The surface this nanobody covers is a largely helical patch on a bacterial Ner winged helix-turn-helix DNA-binding domain-containing protein. Leucines, valines and a phenylalanine lie there among polar side chains and glycine-containing loops.

The target sequence: MSHQGMHPEDIKAAIRKRGVTLTELSVSLGYSEATVRNALIKPMPSVEPLIAKFIGKTLHEIWPDRWDKENIRIRPKTNRRKSKQSKTVRHCKK

The starting nanobody: EVQLVESGGGLVQAGGSLRLSCVASGIISSTDPIAWYRQPPGNERDWVATIKGSKTLYADSVKGRFTVSRDNAKNTLYLQMNSLEPEDTATYYCWDPLNLIWGQGTLVTVSS

Computed backbone of the complex, before any changes:
Amino acid sequence: MSHQGMHPEDIKAAIRKRGVTLTELSVSLGYSEATVRNALIKPMPSVEPLIAKFIGKTLHEIWPDRWDKENIRIRPKTNRRKSKQSKTVRHCKK
Amino acid sequence: EVQLVESGGGLVQAGGSLRLSCVASGIISSTDPIAWYRQPPGNERDWVATIKGSKTLYADSVKGRFTVSRDNAKNTLYLQMNSLEPEDTATYYCWDPLNLIWGQGTLVTVSS
Repeated sequence: MSHQGMHPEDIKAAIRKRGVTLTELSVSLGYSEATVRNALIKPMPSVEPLIAKFIGKTLHEIWPDRWDKENIRIRPKTNRRKSKQSKTVRHCKK
Repeated sequence: EVQLVESGGGLVQAGGSLRLSCVASGIISSTDPIAWYRQPPGNERDWVATIKGSKTLYADSVKGRFTVSRDNAKNTLYLQMNSLEPEDTATYYCWDPLNLIWGQGTLVTVSS
């Protein structure tokens, strides 16, 4: 299964080309030292927009599985879809 | 265009105090992060502190001695440096990471 968007190593490289380490970016943005590194491993919706702005890419360009073409957050696939479609069934007003 | 200008540097004896200012010439949201960095002579820049809204963070080497604060009405950030040591000698910069803007720096020299 091929990746779409940016691989974590390419994101790391883009950050370092702007003159800072992942740790430096994390603390400069007001987070703990590991925050940017962790955002490359797991979803972190509050941090991802800051990384995208820093490297000059859209959220969809970096994480197309997490942000759609309009850069709106995509819901996780395995949520608890609670209701199946139920058509009105019970009680049609009559 | 936003610019950042640091001031308040100078020569001070060990144990002394200085307050640095970082004035923004454009609009910076009070919730956006701004960081202080320093570059010792002949060395790489090191992170010193960050302020984001009411949250502050400090490098271990300055924790308890330095305090960062913000005056939103003056578009100014401050770095209060107490109990200065010769190892604090550096050019101090403020940095806006979201707009990729560095200040020009202000030199602090701490003599023993």

Numbering runs sequentially along each chain, without an antibody scheme. Every structure and outcome here is a computed prediction, and none is a laboratory measurement.

At the start, the binder's Ala35, Tyr37, Thr50, Trp95 and Pro97 gather around the target's Ser28, while CDR3 also reaches the target's Leu29, Leu50, Lys53 and Phe54. Each variant is compared with the template, meaning the best design so far.

What L98Q does, basically, is leave predicted binding as it was. In CDR3, Leu98 lies against the target's Leu29, Leu50 and Lys53, and the polar glutamine keeps only Lys53. New contacts elsewhere may compensate: the binder's Arg45 hydrogen-bonds to the target's Gly19 backbone, and its Pro97 reaches Phe54. The template stays.

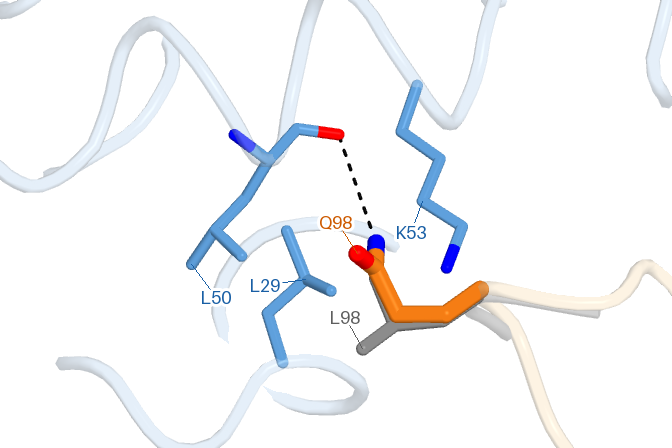
L98Q beside target Leu29, Leu50 and Lys53, with the old side chain gray, the new one orange and the target's residues blue. Here and below, any dashes link polar atoms that lie close in one sampled model; the discussion ignores those that don't recur across predictions.

The modeled complex suggests that T50M greatly loosens binding. In CDR2, Thr50 hydrogen-bonds to the backbone of the target's Val27 and rests on Ser28. Methionine touches Ser28 and Gly30 but has no hydroxyl, so the lost bond is a likely cause.

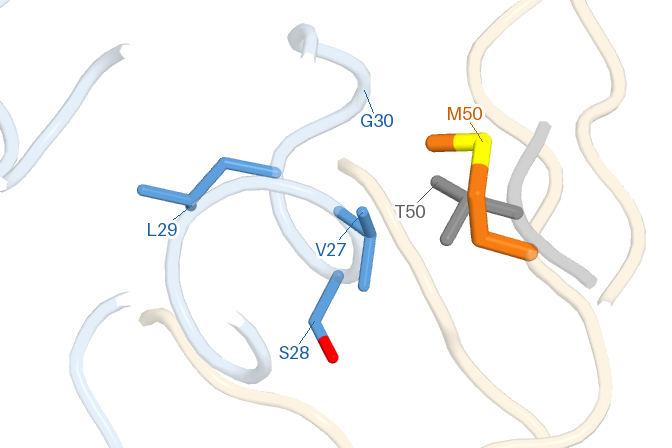
T50M with target Val27, Ser28, Leu29 and Gly30.

Here is what P97E does to this binder: it sharply lowers predicted affinity. Pro97, in CDR3, sits against the target's Ser28 and Leu29, whereas the glutamate variant has no reliable placement on the target. Burying a carboxylate beside a leucine probably costs too much lost hydration.

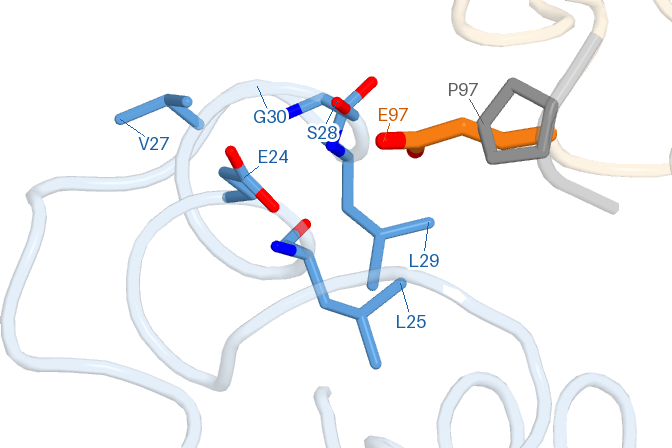
P97E laid onto the earlier design's pose, with target Glu24, Leu25 and Val27 through Gly30.

If A35E is made, binding is likely to be much poorer. The methyl group of Ala35, in CDR1, meets the target's Ser28. With glutamate, no convincing complex emerges, which suggests that this spot cannot take the extra length, the charge, or both.

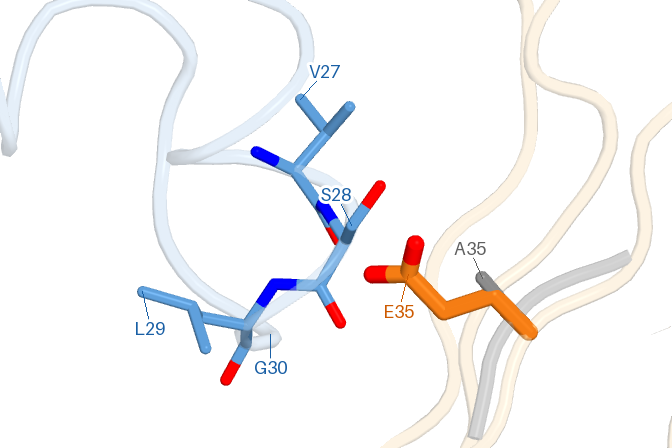
A35E laid onto the earlier design's pose, with target Val27 through Gly30.

The binder with N99S is a predicted hit comparable to the template. Asn99, in CDR3, only grazes the target's Lys53, and serine makes no lasting contact, so there seems to be little to lose. The binder's Leu57 picks up the target's Tyr31, but the template is unchanged.

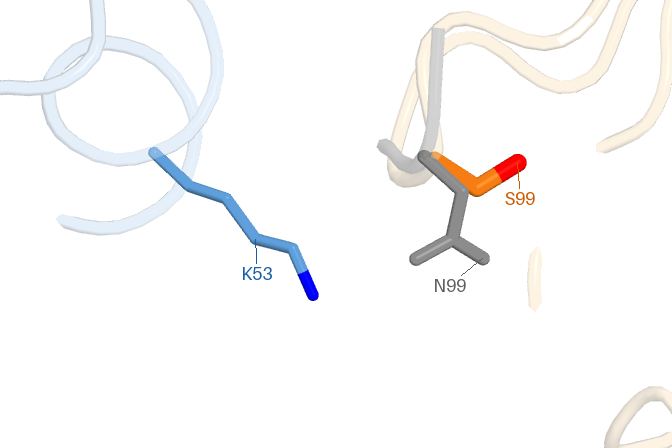
N99S with target Lys53.

What T50Y does is cut predicted binding severely. Tyrosine replaces the threonine that bonds to the target's Val27 backbone, and the binder no longer finds a dependable position. Tyrosine has a hydroxyl too, but at the far end of a ring that probably cannot fit against Ser28.

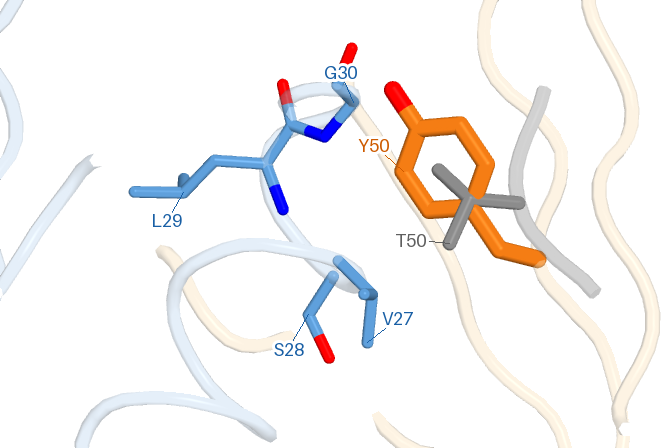
T50Y with target Val27 through Gly30.

The model suggests that P97I tightens binding. Where proline touches the target's Ser28 and Leu29, isoleucine touches Leu25, Ser28 and Phe54, so a larger nonpolar group plausibly fills this greasy site better. The binder's Arg45 also gains a salt bridge to Glu24 and a hydrogen bond to the Gly19 backbone, although its Trp95 loses Ser28 and Phe54. This variant becomes the template.

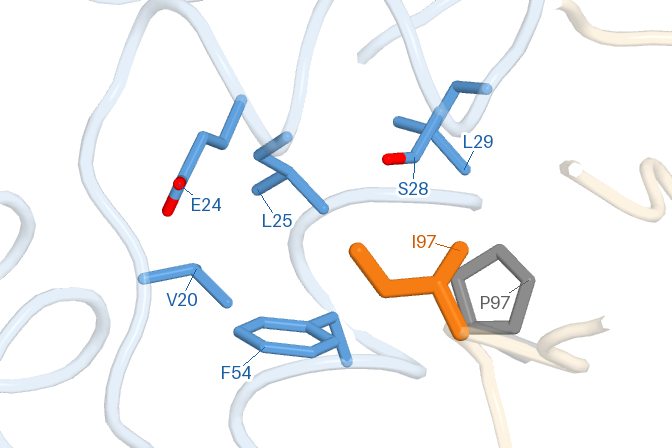
P97I with target Val20, Glu24, Leu25, Ser28, Leu29 and Phe54.

Here is what P33G/T50N does: it lowers predicted affinity by a wide margin. In CDR1, Pro33 rests on the target's Leu29, while glycine merely brushes Ser28. Asn50 hydrogen-bonds to the backbone at Val27 and Ser28 but lacks threonine's packing on Ser28 and Gly30. Either replacement could be responsible, and backbone bonds alone evidently do not rescue the pair.

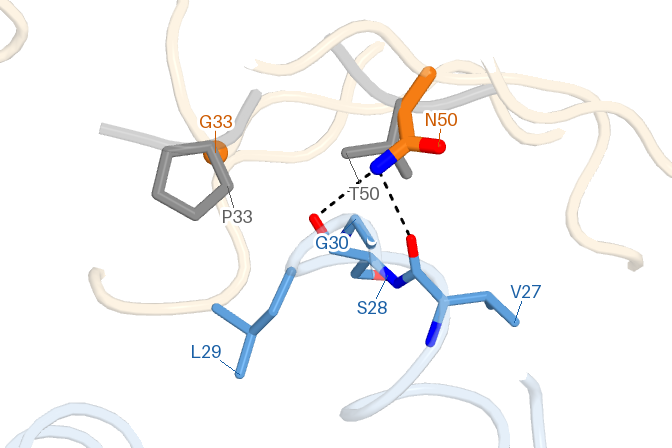
P33G/T50N with target Val27 through Gly30.

If L57R is made, binding is likely to be comparable. Leu57, in CDR2, covers the target's Gly30 and Tyr31. Arginine keeps both, reaches Ser32 and hydrogen-bonds to the Tyr31 backbone. The added contacts bring no clear benefit, perhaps because water competes for them at the edge of the site, and Leu57 is retained.

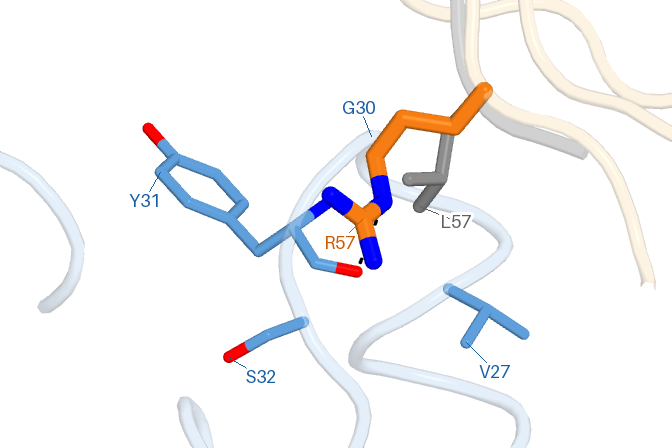
L57R with target Val27, Gly30, Tyr31 and Ser32.

The binder with K52I/L100K is predicted to be a far weaker hit, with no trustworthy pose. In the template, Lys52 of CDR2 skims the target's Leu29, Tyr31 and Leu50, and Leu100 of CDR3 lies on Arg18 and Phe54. A lysine near Arg18 could be repelled, but the two replacements cannot be judged separately.

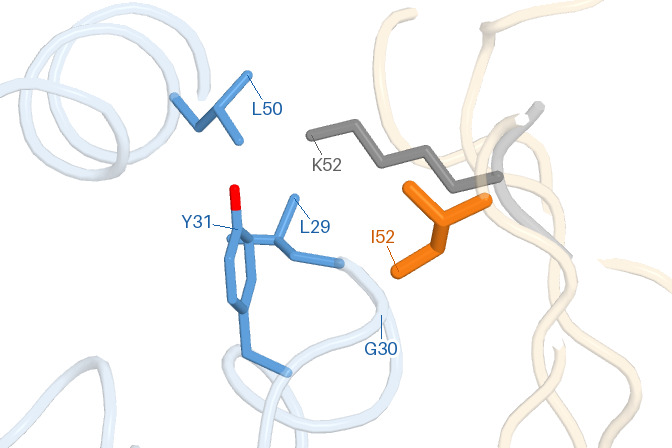
K52I laid onto the earlier design's pose, with target Leu29, Gly30, Tyr31 and Leu50.

What P33I does, basically, is leave modeled binding where it stands. Proline and isoleucine both lean on the target's Leu29, so either nonpolar side chain appears to serve. The template keeps Pro33.

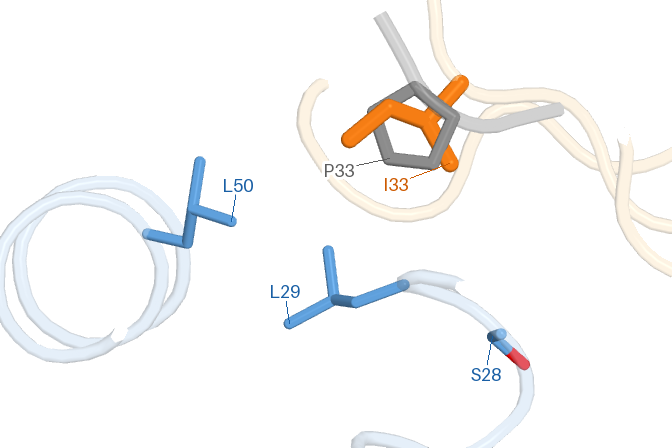
P33I with target Ser28, Leu29 and Leu50.

The modeled complex suggests that L98V loosens binding. Leucine spans the target's Leu29, Leu50 and Lys53, while the shorter valine hardly reaches even Lys53. Since the longer, polar glutamine is tolerated in the starting design, reach may matter here more than oiliness alone.

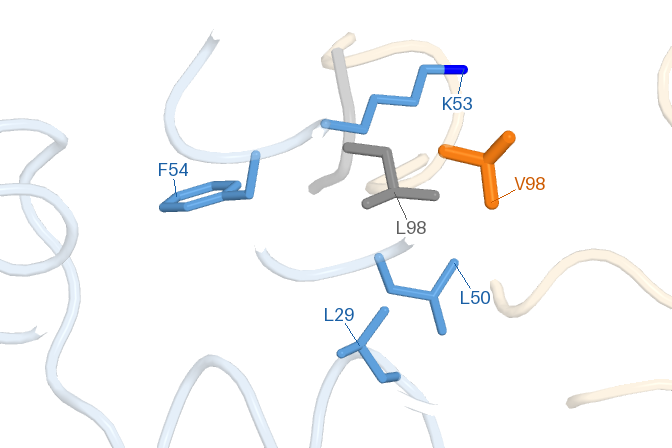
L98V with target Leu29, Leu50, Lys53 and Phe54.

Here is what T50I does: it lowers predicted affinity drastically. Isoleucine is branched like threonine, but it is larger and cannot make the bond to the target's Val27 backbone, and the variant has no credible pose. Taken with methionine and tyrosine, this suggests that the position needs a compact side chain with a nearby hydroxyl.

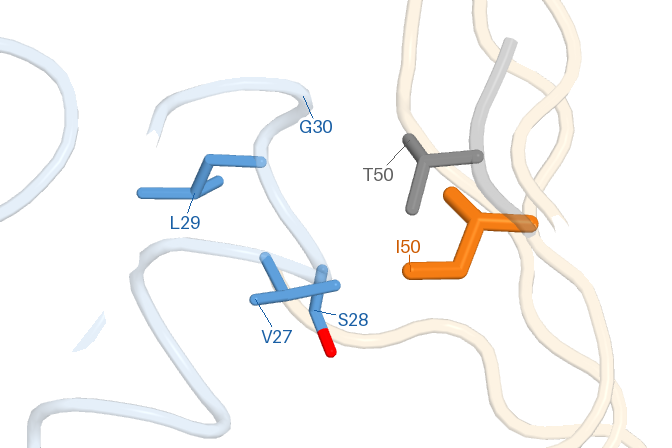
T50I with target Val27 through Gly30.

If L100N is made, binding is likely to be better. Asparagine keeps leucine's contacts with the target's Arg18 and Phe54 and adds a hydrogen bond to the Arg18 backbone, which may explain the gain. Elsewhere, the binder's Thr50 shifts its backbone bond from Val27 to Ser28, and its Trp47 and Trp95 settle against Ser28 as its Ala35 loses touch. This variant is the new template.

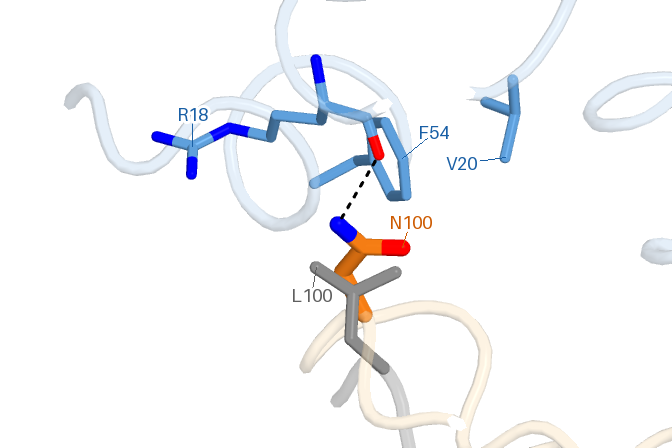
L100N with target Arg18, Val20 and Phe54.

The binder with I97D is predicted to be a much weaker hit. In the current template, Ile97 rests on the target's Ser28 and Leu29, and with aspartate the model cannot place the binder with confidence. The shorter acid fares like glutamate, which points to the charge as the problem.

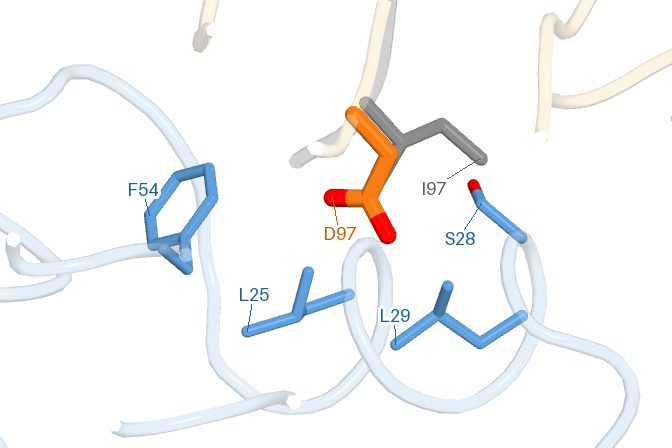
I97D laid onto the earlier design's pose, with target Leu25, Ser28, Leu29 and Phe54.

What L57I/L98F does is boost predicted binding. Position 57 stays in only light contact, now along the target's Val27 through Gly30. Leu98 touches Leu50 and Lys53 in this template, and phenylalanine extends that to Leu29 and Phe54, while the binder's Ile97 also gains Phe54. The ring is a plausible source of the improvement, but neither replacement is tested alone. Both are carried forward.

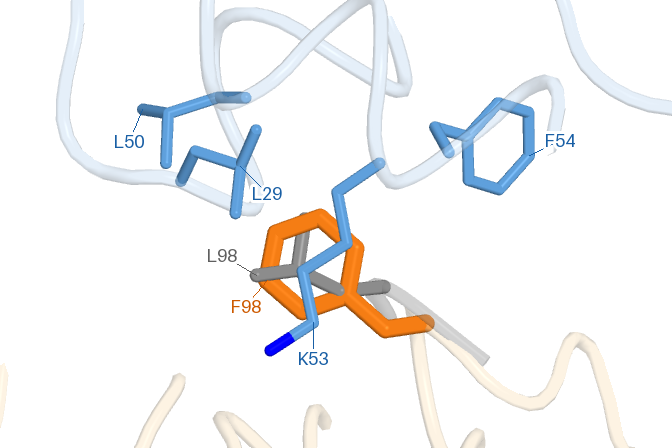
L98F with target Leu29, Leu50, Lys53 and Phe54.

The best design overall therefore carries L57I/P97I/L98F/L100N. Its modeled interface is confident, and it is predicted to bind far better than the starting nanobody.

Its sequence: EVQLVESGGGLVQAGGSLRLSCVASGIISSTDPIAWYRQPPGNERDWVATIKGSKTIYADSVKGRFTVSRDNAKNTLYLQMNSLEPEDTATYYCWDIFNNIWGQGTLVTVSS

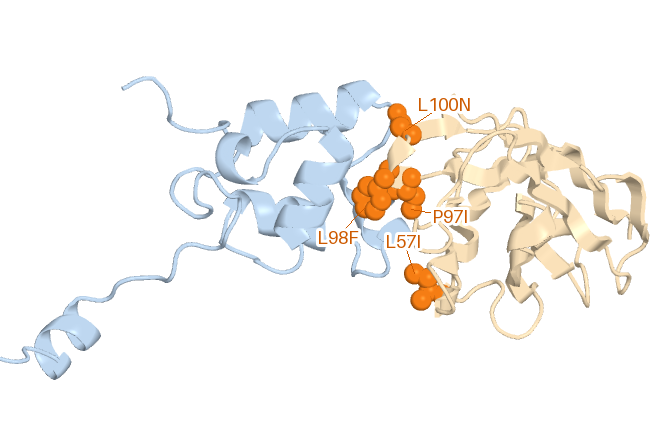
The whole final complex, with the target pale blue, the binder pale orange and the side chains that differ from the start as orange spheres.

What the predictions favor on this target is a close fit around Ser28 together with nonpolar cover over Leu29, Leu50 and Phe54. In the binder, that means a small hydrogen-bonding threonine at 50, a hydrophobic isoleucine at 97 and a side chain with reach at 98, where the best design has phenylalanine. At 100, they favor a neutral amide that can bond to the target's Arg18 backbone.

The binder's Tyr37, Trp47 and Trp95 complete the enclosure of Ser28, and its Arg45 and Asp32 form salt bridges with the target's Glu24 and Lys53, though none of these positions is varied. Binder positions 33, 57 and 99 accept the single replacements tried. The predictions argue against acids at 35 or 97, bulkier side chains at 50, and shortening 98 to valine.